# Designing a minibinder against YtxJ

## The starting design

The target is the bacterial bacillithiol system redox-active protein YtxJ, and the binder is a 92-residue minibinder. All structures and binding effects here are model predictions, and experiments might show otherwise.

Target sequence: MNPIDLTERNLPENCYLFKHSTACPVSHGAAEEVKKGSFNLPLYWVNVIQQRDLSNWVAEKYQVKHESPQLILIKENKPVQVWNHREIYLENFTV

Starting binder: QVIDLVVGKTYTYSFESGTVLTYTISAVEDDPDKLRVDVIKVEGDNVTKNIVYLKKDGDKYYYAGYEYYKGEELQSSDEYDEPDEDDENSFN

In silico complex, binder last:
């Protein structure tokens, strides 16, 4: 899977958005699980430490409480499912 | 796995990919409410370092800034003027 780095305040109507950081082993473990996944929508990545403004914009736009790590499934510009922390493992987000 | 924020502690995490993360907790001189966390990531031949600065407010730590290195070369850094009220620290 080829993730797309989020670089501006804009996301497609239908996508996955993954929040990650370098500050926590849980976040790295989640990132490794996400990389194993097969996604039928674009997968965007945002670093919550280095890209704090973009990370905060995501929480504001979709009204999803910020967590890290966090994976959000967005459909028709709405968050339809959210996985936080240790919920981010392959079997949990690919079915 | 929650890292305990104790000055002088070092934590090492190994992943299936072969990636190794090493965390080192240091005091910040002249600021008893701040901690420095050096995060060294080794992925094969690639070595990066993230220094994360934490500021204590009450019983929680908030991100106060960072420095990002590839090897010894600084790539980016920032310093946060105020805690973000929605900021969630992975170390709490």
């Amino acid at each position: 899977m080829n993730p797309i780095d989020l670089t501006e305040r804009n996301l497609p109507e239908n996508c996955y958005l993954f929040k990650h950081s370098t500050a926590c082993p849980v976040s790295h473990g989640a990132a490794e699980e996400v990389k194993k996944g097969s996604f039928n929508l674009p997968l965007y990545w945002v670093n919550v430490i280095q890209q704090r403004d973009l990370s905060n914009w995501v929480a504001e736009k979709y009204q999803v409480k910020h967590e890290s790590p966090q994976l959000i499934l967005i459909k028709e510009n709405k968050p339809v499912q959210v996985w936080n922390h240790r919920e981010i493992y392959l079997e949990n987000f690919t079915v | 796995q929650v890292i305990d924020l104790v000055v002088g502690k070092t934590y090492t995490y190994s992943f299936e990919s072969g990636t190794v993360l090493t965390y080192t907790i240091s005091a910040v001189e002249d600021d008893p409410d701040k901690l420095r966390v050096d995060v060294i990531k080794v992925e094969g031949d690639n070595v990066t370092k993230n220094i994360v600065y934490l500021k204590k407010d009450g019983d929680k730590y908030y991100y106060a800034g960072y420095e990002y290195y590839k090897g010894e070369e600084l790539q980016s850094s920032d310093e946060y003027d105020e805690p973000d009220e929605d900021d969630e620290n992975s170390f709490n």

The binder's first two strands lay Y13, F15, T19, L21 and Y23 over the target's A23–P25 stretch and the helix carrying H28 and E32. On strand 5, binder Y63, Y66 and Y68 cover the target's I49–Q50 loop. The binder's long C-terminal loop reaches target R52, H66 and C24.

Each mutant is built on the template, the best design so far, and compared with it. Replacements are always in the binder.

## Strand 5 and the C-terminal loop

With E to W at position 16, Y to I at 66 and F to Y at 91, predicted affinity falls. In the template, binder E16 grazes target E32, Y66 covers target I49 and Q50, and F91 rests on target A23. The mutant cannot be placed on the target with confidence, so its contacts offer no explanation. The template is unchanged.

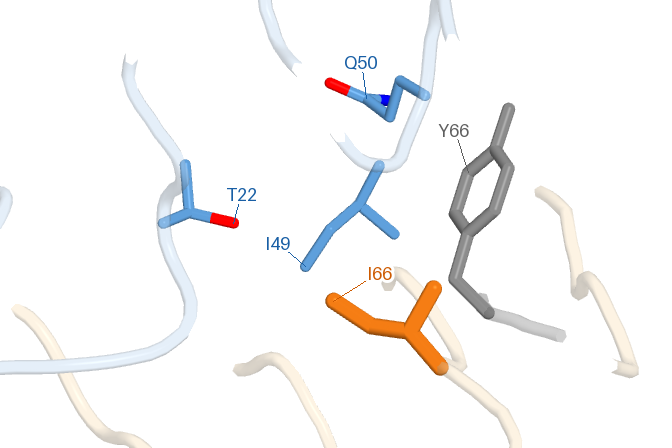
Y to I at position 66 near target T22, I49 and Q50, with the old side chain gray, the new one orange and target residues blue. Dashes in these pictures mark polar contacts in a single prediction; the text follows the consensus of the predictions, so the two can differ.

Checked in silico, D to N at position 86 looks like a large upgrade. The aspartate only brushes target H66, whereas the asparagine lies against it, hydrogen-bonds to it through the backbone, and also bonds to target N56. Nearby, binder D87 settles against target R52 and F91 against C24. An amide can donate hydrogen bonds as well as accept them, and it removes a charge from a very acidic loop; either may help the loop seat. This mutant becomes the template.

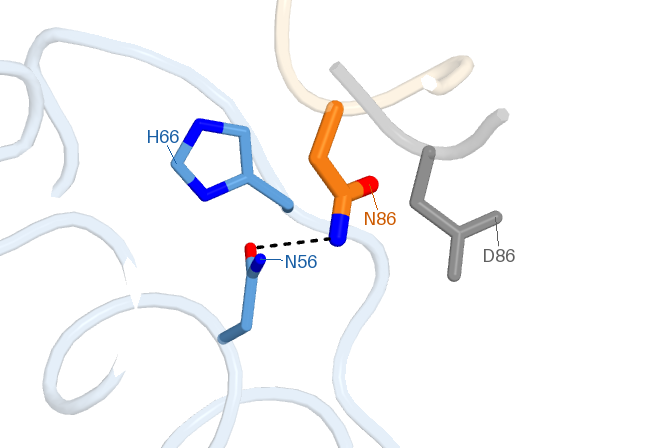
D to N at position 86, with target N56 and H66.

## The target helix at H28 and E32

One would expect the mutant with F to Y at position 15 and Y to R at 66 to bind far more weakly than the template. On strand 1, binder Y15 keeps the ring's contacts with target H28, G29 and E32 and hydrogen-bonds to the backbone of P25. Binder R66 reaches target Q50 but leaves I49, and the bonds from binder N50 to target T22 and binder Y80 to the I49 backbone disappear. Disruption around I49 is a plausible cause, though this pair alone cannot establish it. Neither replacement is kept.

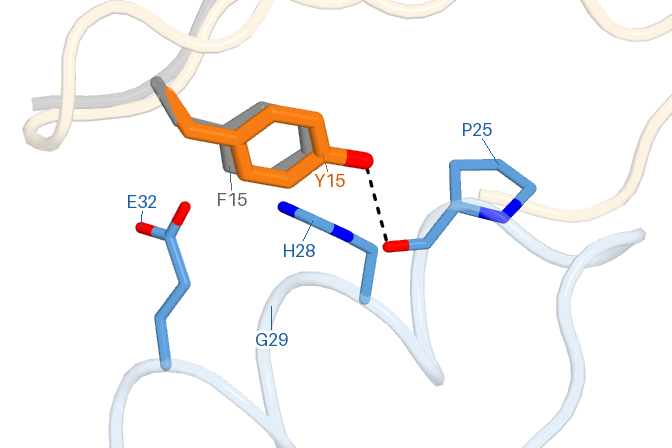
F to Y at position 15, with target P25, H28, G29 and E32.

What F to L at position 15 does to predicted binding is essentially nothing. The smaller leucine gives up target P25 and G29 but still meets H28 and E32, while binder T19 slips off H28. An aromatic ring seems unnecessary here. The template retains F15.

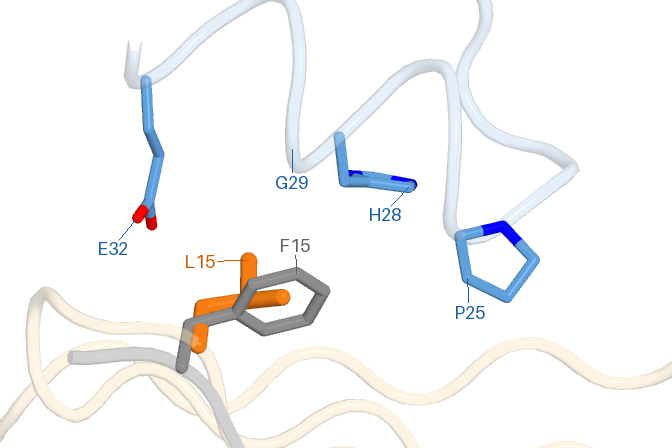
F to L at position 15, with target P25, H28, G29 and E32.

## The loop beside target N56 and H66

With N to D at position 86 and D to G at 87, computed affinity falls sharply. Binder D86 still touches target N56 and H66 but loses the hydrogen bond to N56. Glycine cannot make the salt bridge that binder D87 forms with target R52, and may loosen the loop. Either loss could contribute, and both replacements are dropped.

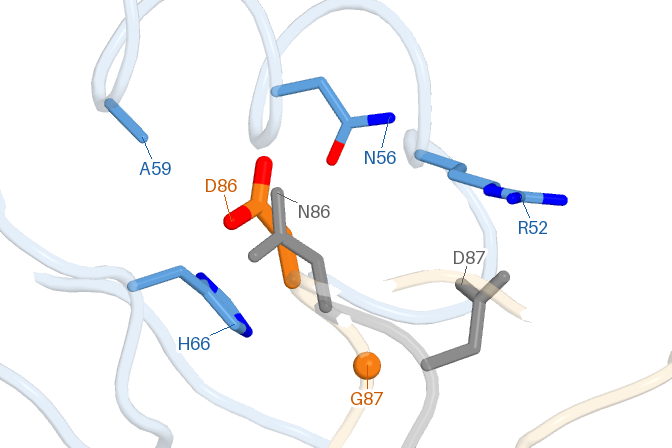
N to D at position 86 and D to G at 87, with target R52, N56, A59 and H66.

In silico, D to E at position 57 with N to D at 86 looks like a large downgrade. Position 57, on strand 4, stays clear of the target with either residue. Binder D86 touches target H66 without the asparagine's hydrogen bonds, and binder D84 takes up a bond to target N56. The earlier single replacement at 86 makes the return to aspartate the likely cause. The template stands.

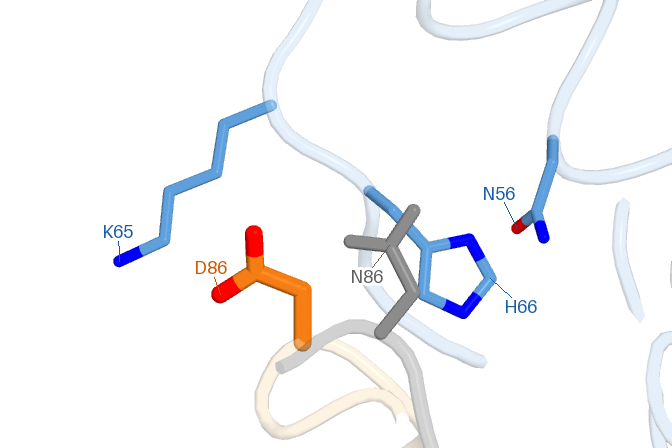
N to D at position 86, with target N56, K65 and H66.

## The binder's strands

The mutant with only F to Y at position 15 is expected to bind as tightly as the template. The ring stays against target H28, G29 and E32, and the new bond to the P25 backbone brings no evident gain, perhaps because a hydroxyl must shed water to form it. This points to R66 as the problem in the earlier pair. Y15 is not adopted.

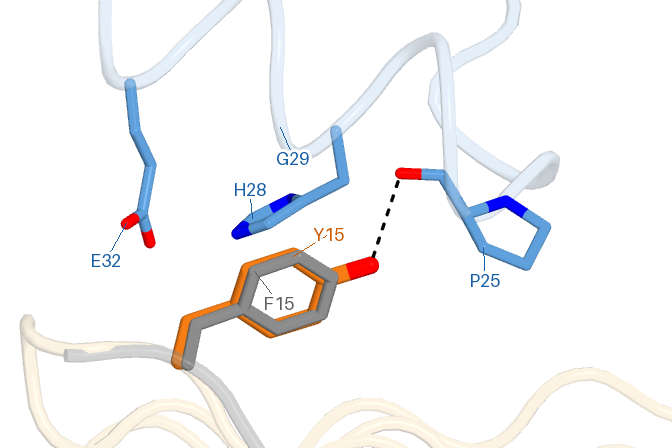
F to Y at position 15, with target P25, H28, G29 and E32.

The computed effect of Y to V at position 66 is to reduce binding greatly. Tyrosine spans target I49 and Q50, while the short, branched valine reaches only I49. Hydrophobicity alone appears insufficient: a broad ring can lie against both an aliphatic side chain and a flat amide. Binder Y66 stays.

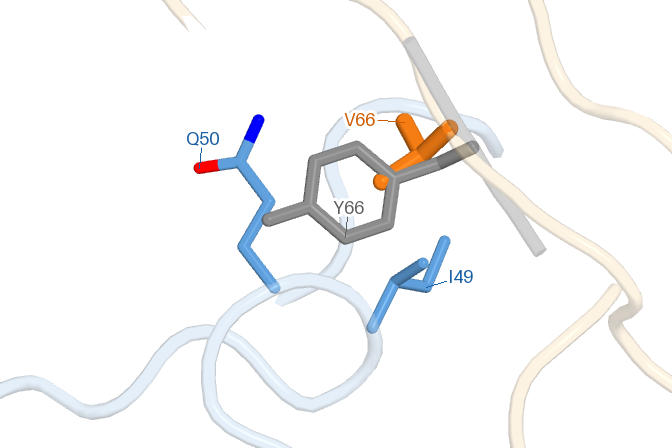
Y to V at position 66, with target I49 and Q50.

With F to L at position 15 and L to I at 35, predicted affinity stays where it was. Binder L15 again trades the ring's wider footprint for just target H28 and E32. Position 35, on strand 3, has no lasting contact before or after. Neither replacement is carried forward.

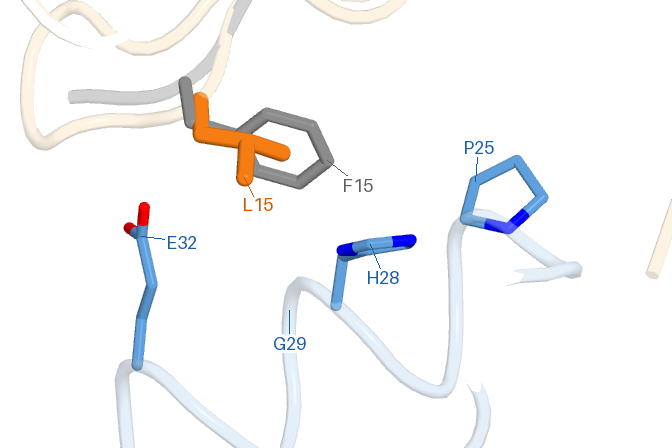
F to L at position 15, with target P25, H28, G29 and E32.

Checked computationally, E to I at position 16, Y to Q at 66 and Y to E at 68 look like a major downgrade. Binder I16 loses the glutamate's faint contact with target E32 and K36. Binder Q66 still reaches target I49 and Q50, and E68 hydrogen-bonds to Q50, but binder N50 loses its bond to target T22. Flexible polar chains may be poor substitutes for the rings even when they touch the same residues, though no replacement is isolated. The template stands.

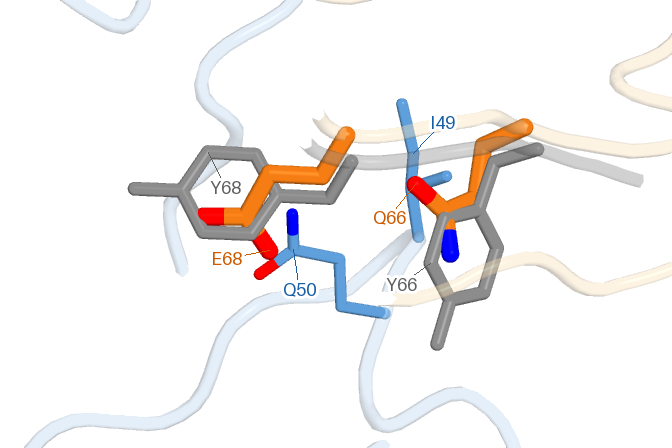
Y to Q at position 66 and Y to E at 68, with target I49 and Q50.

One would expect Y to L at position 13, L to F at 21 and P to G at 83 to weaken binding. Binder L13 and F21 keep their predecessors' partners, target P25 and H28, while G83 loses a light touch on target R52. Around them, binder F15 leaves P25 and Y23 shifts from target A23 to H28. Rearranged packing or a floppier loop could be responsible. None is kept.

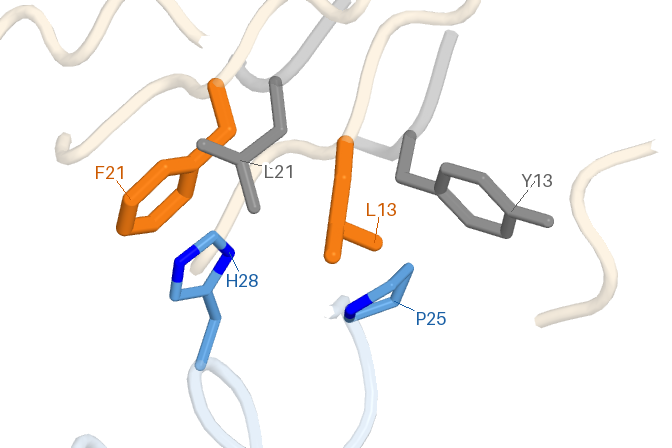
L to F at position 21 and Y to L at 13, with target P25 and H28.

## Around target C24 and S68

The predicted effect of F to L at position 15, A to S at 64 and S to N at 90 is to improve binding. Binder L15 meets target H28 and E32 as before, and position 64 remains out of contact. Where serine only skims target C24 and S68, binder N90 rests against C24 and hydrogen-bonds to the S68 backbone. Binder V52 also gains target A23. Since L15 alone is neutral, N90 is a plausible contributor, but S64 or the combination may matter. All three enter the template.

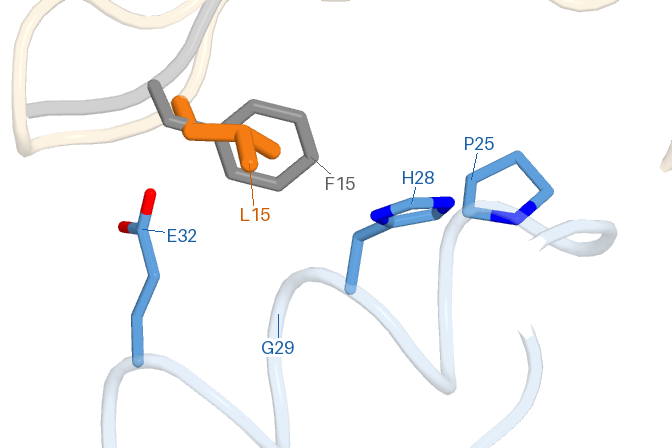
F to L at position 15, with target P25, H28, G29 and E32.

With E to Y at position 82, N to D at 86 and N to F at 90, modelled affinity drops steeply. Binder Y82 loses a backbone bond to target R52, D86 lets go of target N56 and H66, and F90 moves from target C24 and S68 to A23 and I49. Binder D87's salt bridge also breaks. Much of the loop's grip seems to be undone at once, and the template is unchanged.

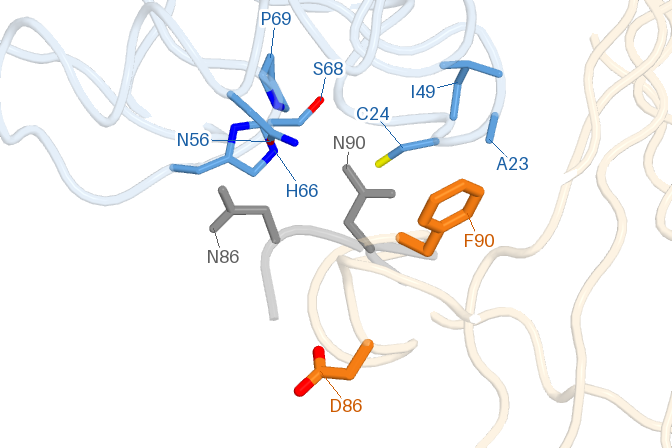
N to F at position 90 and N to D at 86, with target A23, C24, I49, N56, H66, S68 and P69.

In silico, N to F at position 90 alone looks like a large downgrade. The ring only grazes target A23 and C24 and lacks the bond to S68. Binder V52 and Y63 come off A23, and Y80 loses its bond to target I49, suggesting that the bulk displaces neighbours. Binder N90 stays.

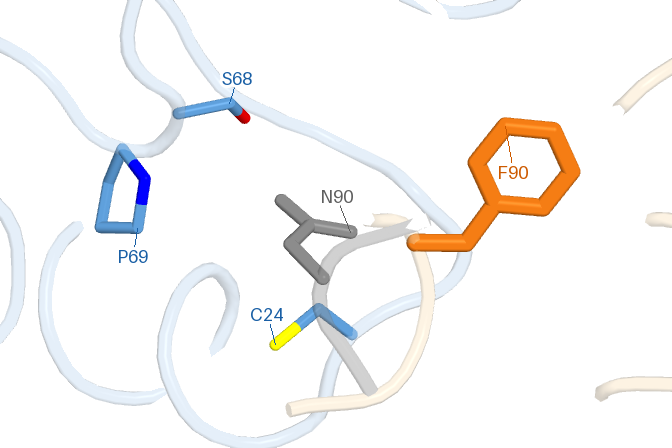
N to F at position 90, with target C24, S68 and P69.

## Around target Q50 and R52

The mutant with Y to F at position 68 is expected to bind just as tightly as the template. Both rings lie against target Q50, so the hydroxyl appears dispensable. The template retains Y68.

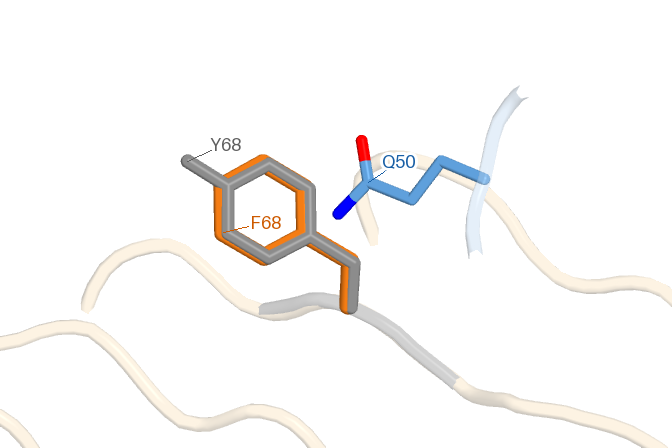
Y to F at position 68, with target Q50.

What S to I at position 17, Y to M at 80 and N to Q at 90 do to predicted binding is reduce it greatly. Binder I17 cannot make serine's hydrogen bond to target E32. Binder M80 leaves both target R52 and the I49 backbone, and the longer Q90 makes only glancing contacts in place of its hold on target C24 and S68. The cost cannot be divided among them, and all are dropped.

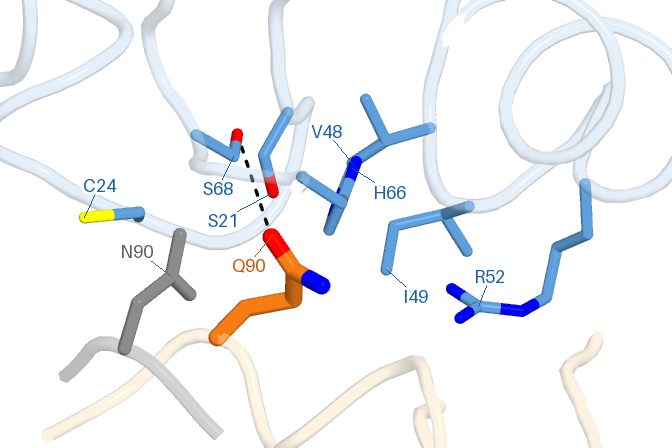
N to Q at position 90, with target S21, C24, V48, I49, R52, H66 and S68.

With P to I at position 83 and N to V at 89, predicted affinity rises. Neither original residue holds the target; binder I83 just brushes target R52, and V89 stays clear. Elsewhere, binder D81 and S17 gain backbone bonds to target R52 and E32 respectively, and binder V52 reaches target I49, while N90 loses its contacts. The benefit may come from a reshaped loop, but the contacts do not settle it. Both replacements join the template.

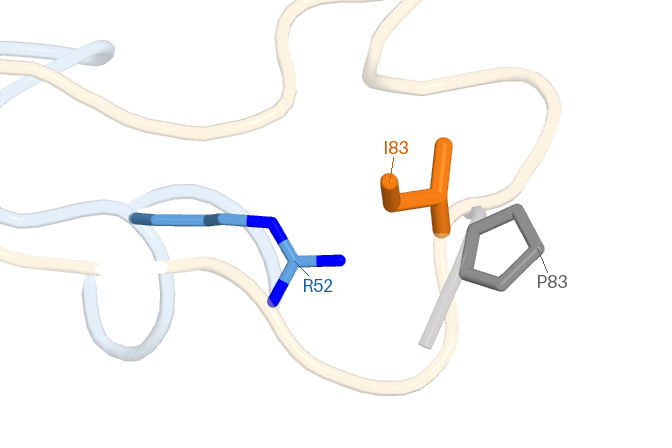
P to I at position 83, with target R52.

## Strands 1 and 5

Checked in silico, L to D at position 15, Y to T at 66 and D to E at 81 look like a severe downgrade. Binder D15 hydrogen-bonds to target H28 but puts negative charge beside E32, and binder E16 loses its salt bridge to target K36. Binder T66, like valine, reaches only target I49, and E81 loses the backbone bond to target R52. Repulsion and lost coverage probably both contribute. None is kept.

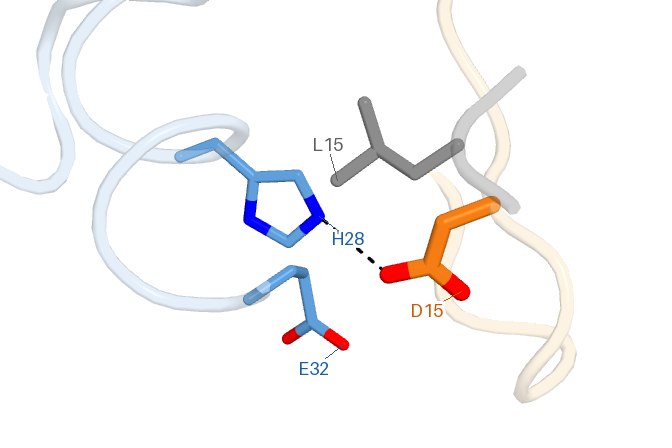
L to D at position 15, with target H28 and E32.

## What the target wants from a binder

The best design carries F to L at position 15, A to S at 64, P to I at 83, D to N at 86, N to V at 89 and S to N at 90. It has a confidently modelled interface and is predicted to bind far better than the starting design.

Final binder: QVIDLVVGKTYTYSLESGTVLTYTISAVEDDPDKLRVDVIKVEGDNVTKNIVYLKKDGDKYYYSGYEYYKGEELQSSDEYDEIDENDEVNFN

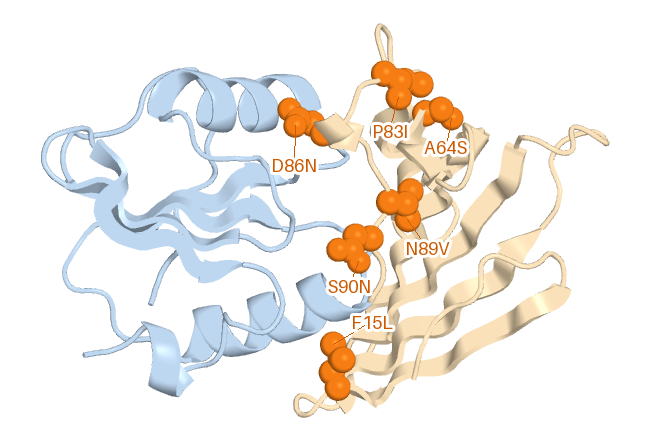
The final complex, with the target pale blue, the binder pale orange and side chains that differ from the start as orange spheres.

The predictions favor aromatic cover for target I49 and Q50: tyrosine at binder position 66, tyrosine or phenylalanine at 68, and Y63 and Y80 alongside. Against target H28 and E32, they accept leucine, phenylalanine or tyrosine at binder position 15. Binder Y13, Y23 and F91 cover target P25 in the best design, although their individual worth is not established.

In the C-terminal loop, the clearest preference is for asparagine at binder position 86, bonding to target N56 and H66. Target R52 is held by binder D87's salt bridge and the backbone at 81 and 82. Position 90 appears to suit a compact polar residue, even though its contacts do not persist.

The predictions argue against a short side chain at binder position 66, aspartate at 86 and a bulky ring at 90. Less firmly, since these appear only in combinations, they disfavor arginine or glutamine at 66, an acid at 15 and glycine in the C-terminal loop.